Fitting a nanobody to a YlxR family protein

How does a binder grip a surface where greasy side chains lie among charges and exposed backbone? Covering hydrocarbon is rewarded, but burying a polar group without a partner costs energy. That is the problem posed by this site on a YlxR family protein from Trueperella.

The target sequence: MSTTSSRAPNRQRTCIGCGGVVHADQLLRIAVKDGVAFPDSDCVAGGRGAWVHPAADCVKLALRKRSFNRAFRGEVNTEPVQAWLDTIAVGIQPER

The starting nanobody: QVQLVESGGGLVQAGDSLRVSCAGSGFSFRFSALGWFRQAPGKEREFVASINIEGKTEYADSVRGRFTISRDNAESMMYLQMNSLKPEDTAVYYCAALGPLGYRSRPSGLYQYWGQGTQVTVSS

The predicted pose of the binder on its target:
């Protein structure tokens, strides 16, 4: 498939929410450790990754469809992803 | 380490415009919700404007139509363009950020990171 570049095309990934294929730097990497799925925005956690648009609709869709369980091949705790979704879905005000 | 550094404050006259800037480093700026707050002497800190990672903005009623928040993720910069300034806009302006929390539990709605502030003074 690659025919023109001596360097592999940049890292393309599929958003596990909407299914769009885009450059990885447009997506948020989600990693898993000890059964917990969490945002790995610096791409420093090892292991299997999943990729999602940093947009409420894509994250909501991935959570509703249990896409992280499929991507990580088992039950995962997505509470850290849900917490991050809450910050992007609503305006954030100080409690005080 | 996380840093938010405001700049661009100063002394201006009523009716003038001023742009303040916030440079972020040491955290996932492009994946963070961002905001401007201000505090006048003897008053509590108040919300001014926010911008989420999708670019959705919110404004306090006192500044709506006069102030514009924006972000440049490539440069890790947030801006507040302040037009039609009034003496009551005099305050220290703070930038703030709330990013992805990793293993943390649900955020409390509090911004995690704060700058040290830049003084804006509007004389009549």
């Amino acid at each position: 498939m690659s025919t023109t570049s001596s360097r592999a095309p940049n890292r393309q990934r599929t958003c596990i929410g909407c299914g769009g294929v885009v450059h990885a730097d447009q997506l948020l990497r989600i990693a898993v450790k000890d059964g917990v799925a969490f945002p790995d925005s610096d791409c420093v956690a090892g292991g299997r990754g999943a990729w999602v648009h940093p947009a409420a609709d894509c994250v909501k869709l991935a959570l509703r469809k249990r896409s992280f369980n499929r991507a990580f091949r088992g039950e995962v705790n997505t509470e850290p992803v849900q917490a991050w979704l809450d910050t992007i879905a609503v305006g954030i005000q100080p409690e005080r | 380490q996380v840093q938010l550094v405001e700049s661009g404050g100063g002394l201006v006259q009523a009716g003038d415009s001023l742009r303040v800037s916030c440079a972020g480093s040491g955290f996932s700026f492009r994946f963070s919700a961002l905001g401007w707050f201000r505090q006048a002497p003897g008053k509590e800190r108040e919300f001014v404007a926010s911008i989420n990672i999708e670019g959705k903005t919110e404004y306090a009623d006192s500044v709506r139509g006069r102030f514009t928040i924006s972000r440049d993720n490539a440069e890790s910069m947030m801006y507040l363009q302040m037009n039609s300034l009034k003496p009551e806009d005099t305050a220290v302006y703070y930038c703030a950020a709330l990013g992805p929390l990793g293993y943390r539990s649900r955020p409390s709605g509090l911004y995690q990171y704060w700058g040290q502030g830049t003084q804006v003074t509007v004389s009549s």

Numbering runs sequentially along each chain and follows no antibody scheme. Every structure here is computed, and every change in binding is a prediction, never a measurement.

At the outset, the binder's CDR1 loop sets F31 against target L27, L28, S41 and P54. CDR2 meets target A56 and I88, while CDR3 stretches from the strands bearing target K33 and F38 to the tail around I92. Each variant is compared with the baseline, the best design so far. Substitutions always refer to the binder.

What happens when two CDR3 leucines turn polar, in L101Q+L110R?

Result: Predicted affinity rises, and this becomes the baseline. Position 101 has no stable contact before or after. L110 rested on target P94 and E95, whereas arginine only grazes E95, and binder E54 gains packing on target A56. Charge attraction to E95 may help, but the contacts explain little.

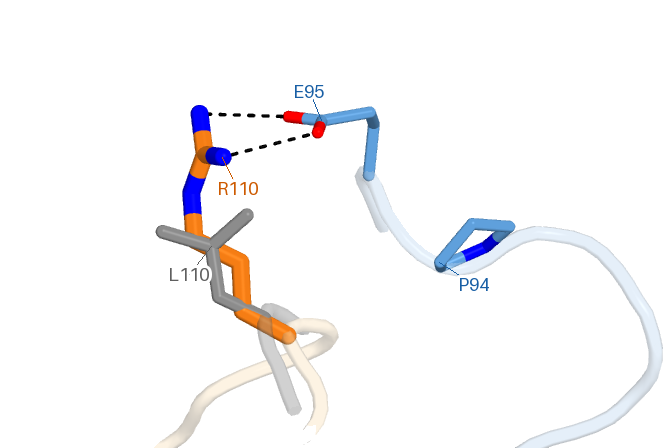
L110R near target P94 and E95, with the old side chain gray, the new one orange and target residues blue. Here and below, any dashes link polar atoms that lie close in one sampled model; only those that persist from model to model count as bonds in the text.

What about aromatic rings in CDR2 and CDR3, with E54F+L98H?

Result: The predicted effect is strongly negative, and no reliable binding arrangement emerges. E54 lay against target A55, A56 and I88 and hydrogen-bonded to the A56 backbone, which a phenylalanine side chain cannot do. L98 lay against target T87. Either replacement could be responsible.

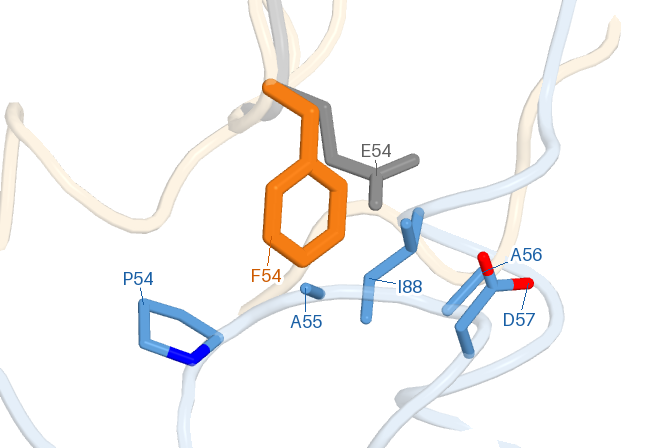
E54F overlaid on the baseline pose, near target A55, A56 and I88.

Suppose we add opposite charges, with N52D+P107K?

Result: This is computed to be highly unfavorable, leaving the pose uncertain. N52 hydrogen-bonded to the backbone of target I88, and aspartate lacks its donor group. Lysine also replaces a rigid proline that sat on target A83.

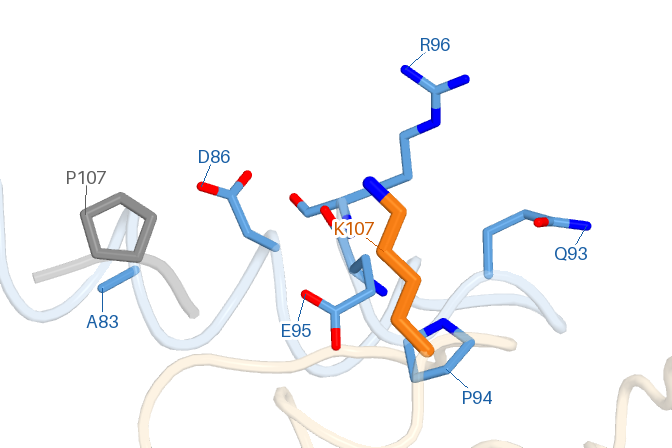
P107K overlaid on the baseline pose, near target A83, D86 and E95.

How does CDR3 respond to smaller side chains, in Y103L+S108G+Y111S?

Result: Predicted affinity falls sharply, with no dependable pose. Of the three, only Y103 had steady contacts, covering target K33, V36 and F38. Losing that ring is a plausible cause, although glycine may also loosen the loop.

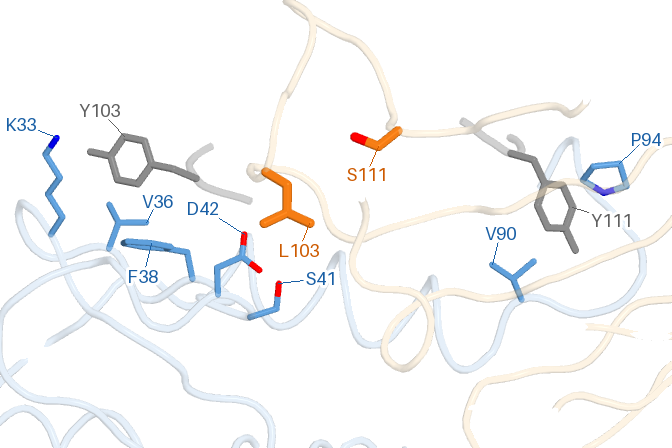
Y103L and Y111S overlaid on the baseline pose, with target K33, V36, F38 and P94.

And if E54F takes a different partner, in E54F+P107T?

Result: The pair is predicted to be severely deleterious, again without a trustworthy pose. It removes glutamate's bond to target A56 and the proline on target A83. Both substitutions fall at positions already changed in poor variants, so the blame cannot be divided.

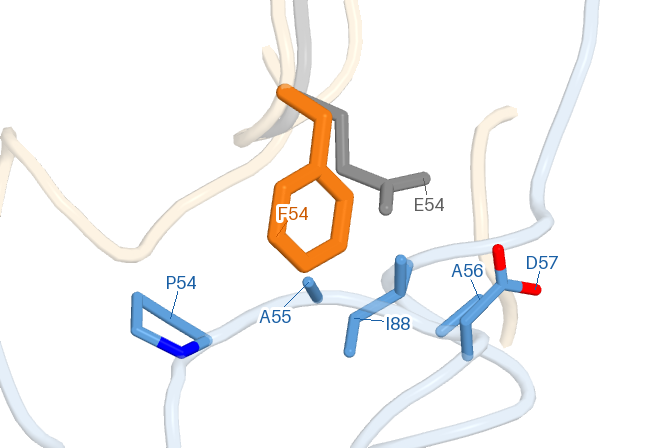
E54F overlaid on the baseline pose, beside target P54, A56 and D57.

What does a more hydrophobic CDR3 do, with G99V+R110L?

Result: The change is predicted to be neutral, so the baseline stands. Valine brushes target S41, and leucine skims Q93, P94 and E95 where arginine grazed E95. Binder S28 trades its bond to target S41 for backbone bonds at S41 and D42. Such light touches and exchanges plausibly amount to little.

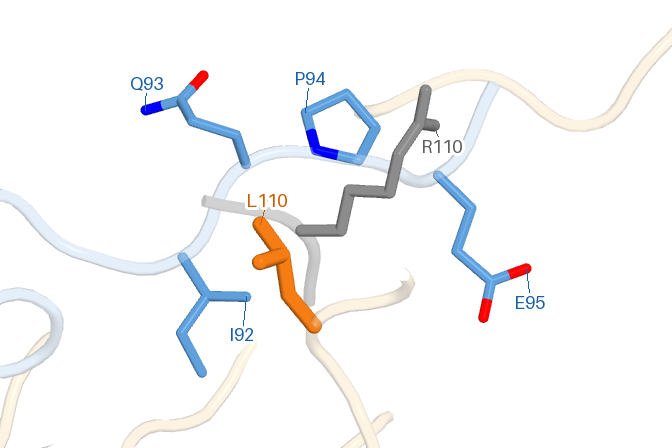
R110L beside target Q93, P94 and E95.

Now consider three conservative substitutions: how does I53V+K56R+L98V fare?

Result: The predicted effect is positive, and all three are kept. I53 touched target P54, W84 and I88; valine retains only I88. R56 just reaches target A89, and V98 sits on T87 as leucine did. Binder F31 gains a backbone hydrogen bond to target W84, although E54 loses some packing. Smaller side chains may let CDR1 settle closer, but no single substitution can be credited.

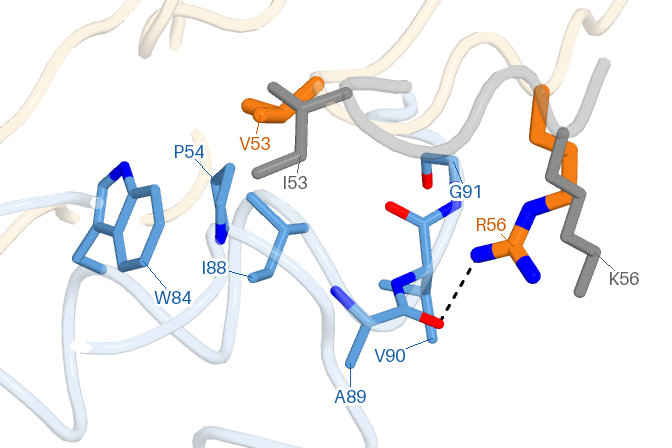
I53V and K56R near target P54, W84, I88 and A89.

What follows from a larger CDR1 ring and a return to leucine, F31W+R110L?

Result: Predicted affinity drops steeply, and the pose becomes unreliable. F31 lay among target L27, L28, S41, P54 and W84, while R110 had by now formed a salt bridge with target E95. Reshaping that cluster while giving up the ion pair may be too much for this baseline.

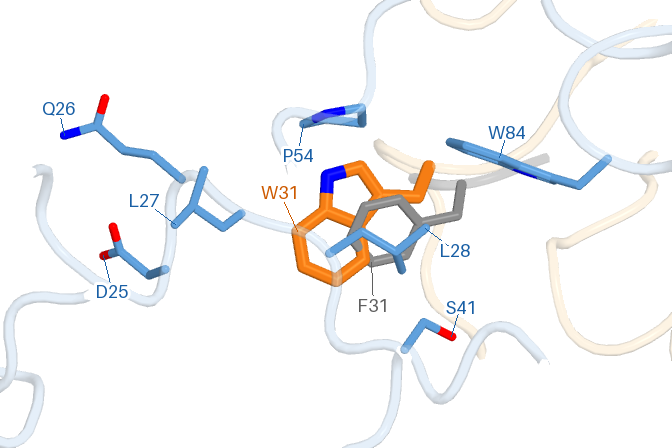
F31W among target L27, L28, P54 and W84.

Where do an acid in CDR2 and a base in CDR3 lead, in S50D+Y111K?

Result: The pair is computed to be favorable and carries forward. S50 had no lasting contact, but aspartate packs on target I92 and hydrogen-bonds to its backbone, presumably accepting from the amide NH. K111 abandons tyrosine's packing on target I92 and P94. The binder shifts, bringing its A33 onto target I88 and G91 and moving N52's bond to target A89. The new backbone bond is a likely contributor.

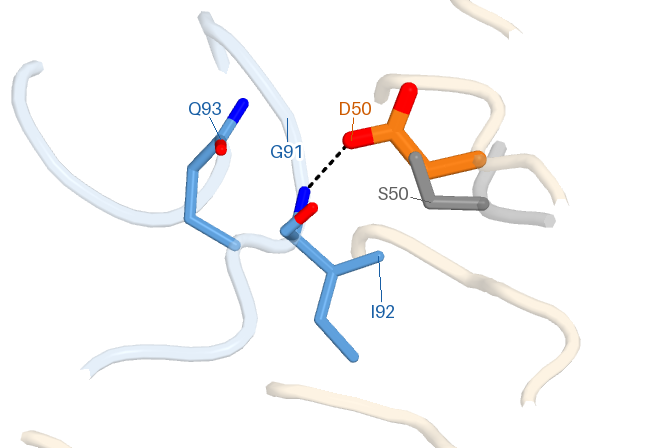
S50D beside target G91, I92 and Q93.

What if bulk is redistributed across the three loops, with F31T+R56G+G99F?

Result: The predicted effect is heavily negative, with no credible pose. Threonine is probably too small to cover the target patch of L27, L28 and P54 as F31 did. R56 and G99 touched the target only lightly, though a ring at 99 could crowd target I88.

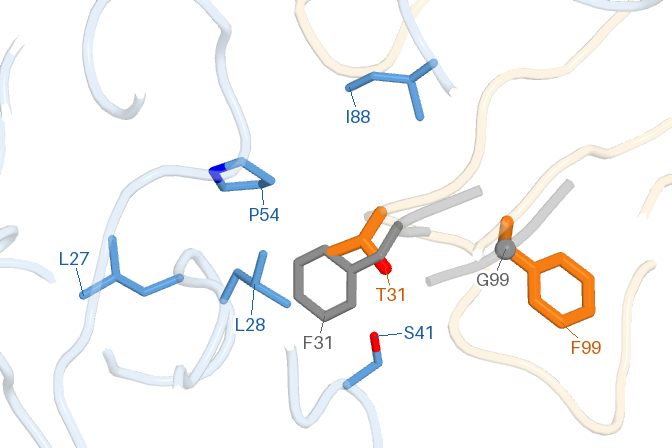
F31T and G99F with target L27, L28, P54 and I88.

How about adding a hydroxyl and removing a charge, in F31Y+E54L?

Result: This is predicted to be very deleterious, and no convincing pose is found. Tyrosine would bring a polar group to F31's largely greasy patch, and leucine cannot reproduce E54's bond to target A56. Every variant replacing E54 has fared badly, though each carried another substitution.

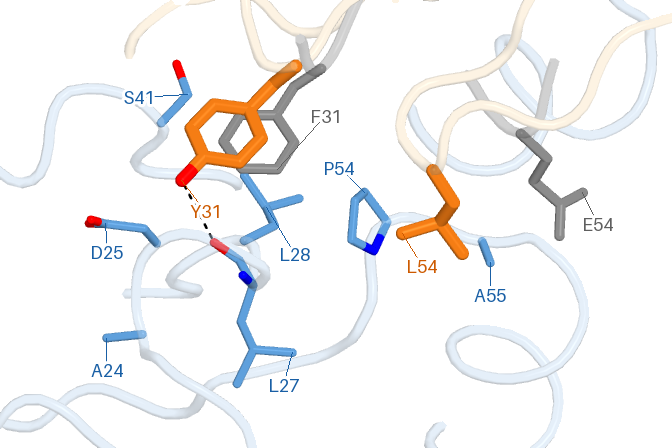
F31Y and E54L with target L27, L28, P54 and A55.

What do the hydrophobic replacements V53F+P100L+Y103M achieve?

Result: Predicted affinity falls a long way. F53 adds target A55 and W84 to valine's P54 and I88, L100 keeps proline's partners P39 and W84, and M103, like the tyrosine here, only grazes F38. However, the binder moves, losing the hydrogen bonds from its D50 to target I92 and its S28 to target D42. Extra packing apparently does not repay that displacement.

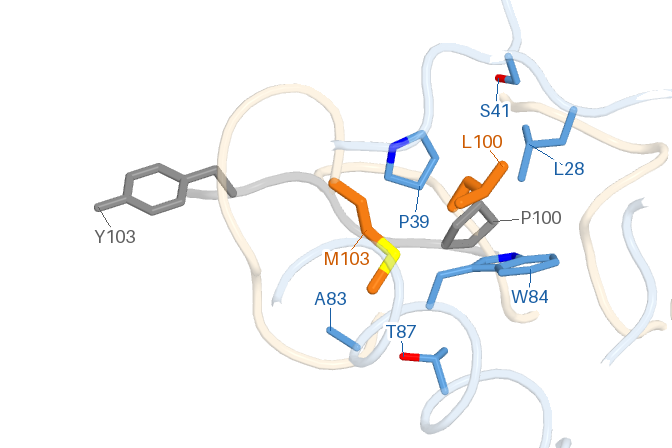
Y103M and P100L near target P39, W84 and T87, with the old binder overlaid on the new pose.

What happens when an earlier pair is joined by a proline, in F31W+G99P+R110L?

Result: Predicted affinity rises greatly, giving a new baseline. W31 keeps phenylalanine's partners and its backbone bond to target W84. P99 has no steady contact where glycine grazed target I88, and position 110 moves from target T87 to A83. As the pose shifts, binder N52 regains its bond to target I88 and E54 packs there again.

Why the reversal for F31W+R110L? Proline may stiffen CDR3 into a suitable shape, and R110 no longer had a salt bridge to lose. The baseline had also acquired D50 and K111, so proline alone cannot take the credit.

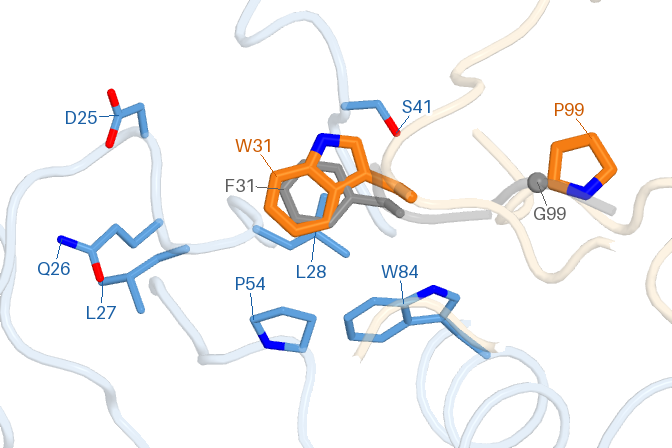
F31W and G99P, with target L27, L28, P54 and W84.

Next, what of a charge reversal, a proline added and a proline removed, R30E+A96P+P100G?

Result: The combination is computed to be markedly unfavorable, with no secure pose. R30 hydrogen-bonded to the backbone of target D25, where glutamate would be a poor donor and face another acid. Glycine forfeits P100's packing on target P39 and W84. A96 only brushed target I92, but proline there may distort the base of CDR3.

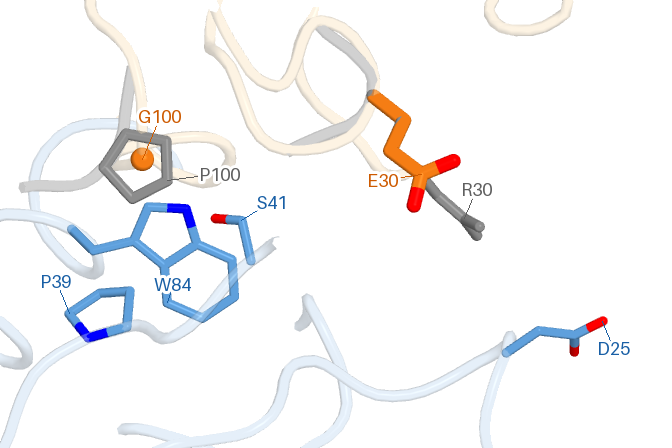
P100G and R30E overlaid on the baseline pose, near target D25, P39 and W84.

How does a less polar face perform, with D50S+N52F+L110V?

Result: The predicted effect is large and negative. S50 still touches target I92, and F52 lies on V90 and G91, but the hydrogen bonds to the I92 and I88 backbone are gone. V110 loosens leucine's hold on target A83, and binder E54 loses packing on target A55 and I88. Hydrophobic contact seems a poor substitute for those bonds.

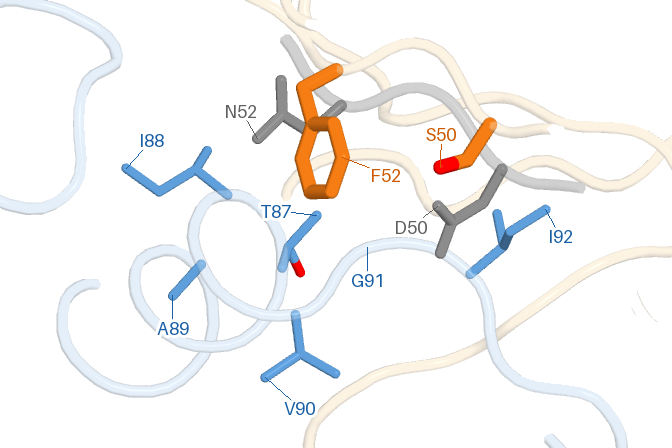
N52F and D50S along target I88, V90, G91 and I92.

What comes of changing two CDR3 neighbors, Y103N+R104K?

Result: They are predicted to be strongly deleterious. Y103 packed on target K33 and F38 and hydrogen-bonded to D34, whereas asparagine merely grazes F38. Position 104 stays peripheral, exchanging a light touch on target V36 for K33 and F38. The lost tyrosine is the likelier cause.

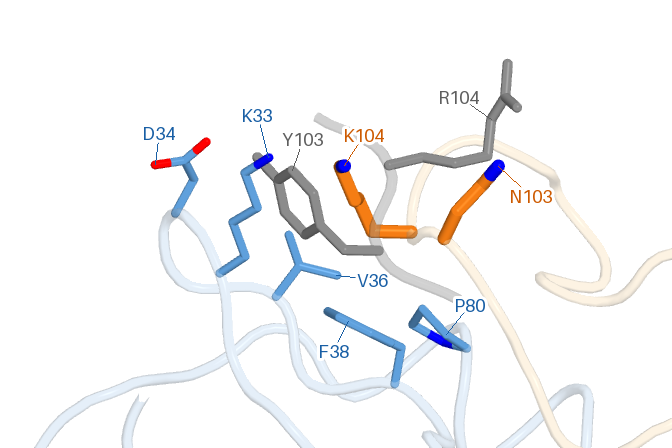
Y103N and R104K near target K33, D34, V36 and F38.

The best design overall is therefore the one reached with F31W+G99P+R110L. Relative to the start it carries F31W+S50D+I53V+K56R+L98V+G99P+L101Q+Y111K, with leucine restored at 110. Its predicted affinity is far higher, and its interface is modelled with confidence.

Its sequence: QVQLVESGGGLVQAGDSLRVSCAGSGFSFRWSALGWFRQAPGKEREFVADINVEGRTEYADSVRGRFTISRDNAESMMYLQMNSLKPEDTAVYYCAAVPPQGYRSRPSGLKQYWGQGTQVTVSS

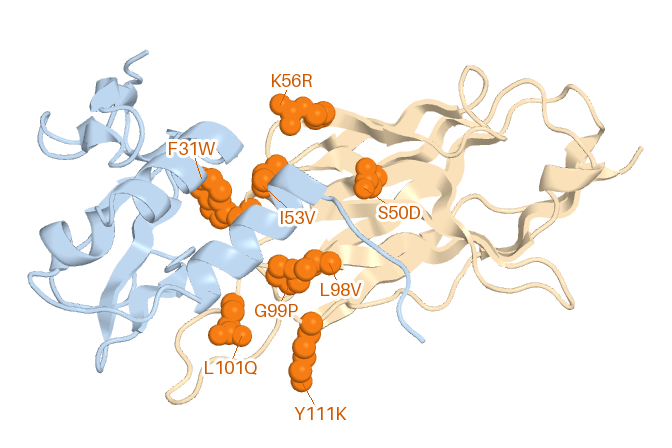
The final complex, with the target pale blue, the binder pale orange and side chains that differ from the start as orange spheres.

So what does this target want? The predictions favor an aromatic ring at binder position 31 against target L27, L28 and P54: phenylalanine, or tryptophan in the final context. They favor P100 on target P39 and W84, Y103 across target K33, D34 and F38, and compact valines at 53 and 98. Around this packing, they favor polar side chains that pair with exposed target backbone: R30 with D25, D50 with I92 and N52 with I88. Glutamate at 54 and proline at 107 also appear worth keeping, while the preference at 110 depends on context.

The predictions disfavor hydrophobic replacements at 52 and 54, extra bulk at 53, shrinking the ring at 31 and removing the tyrosine at 103. Because substitutions always came in groups, these lessons are inferences about combinations.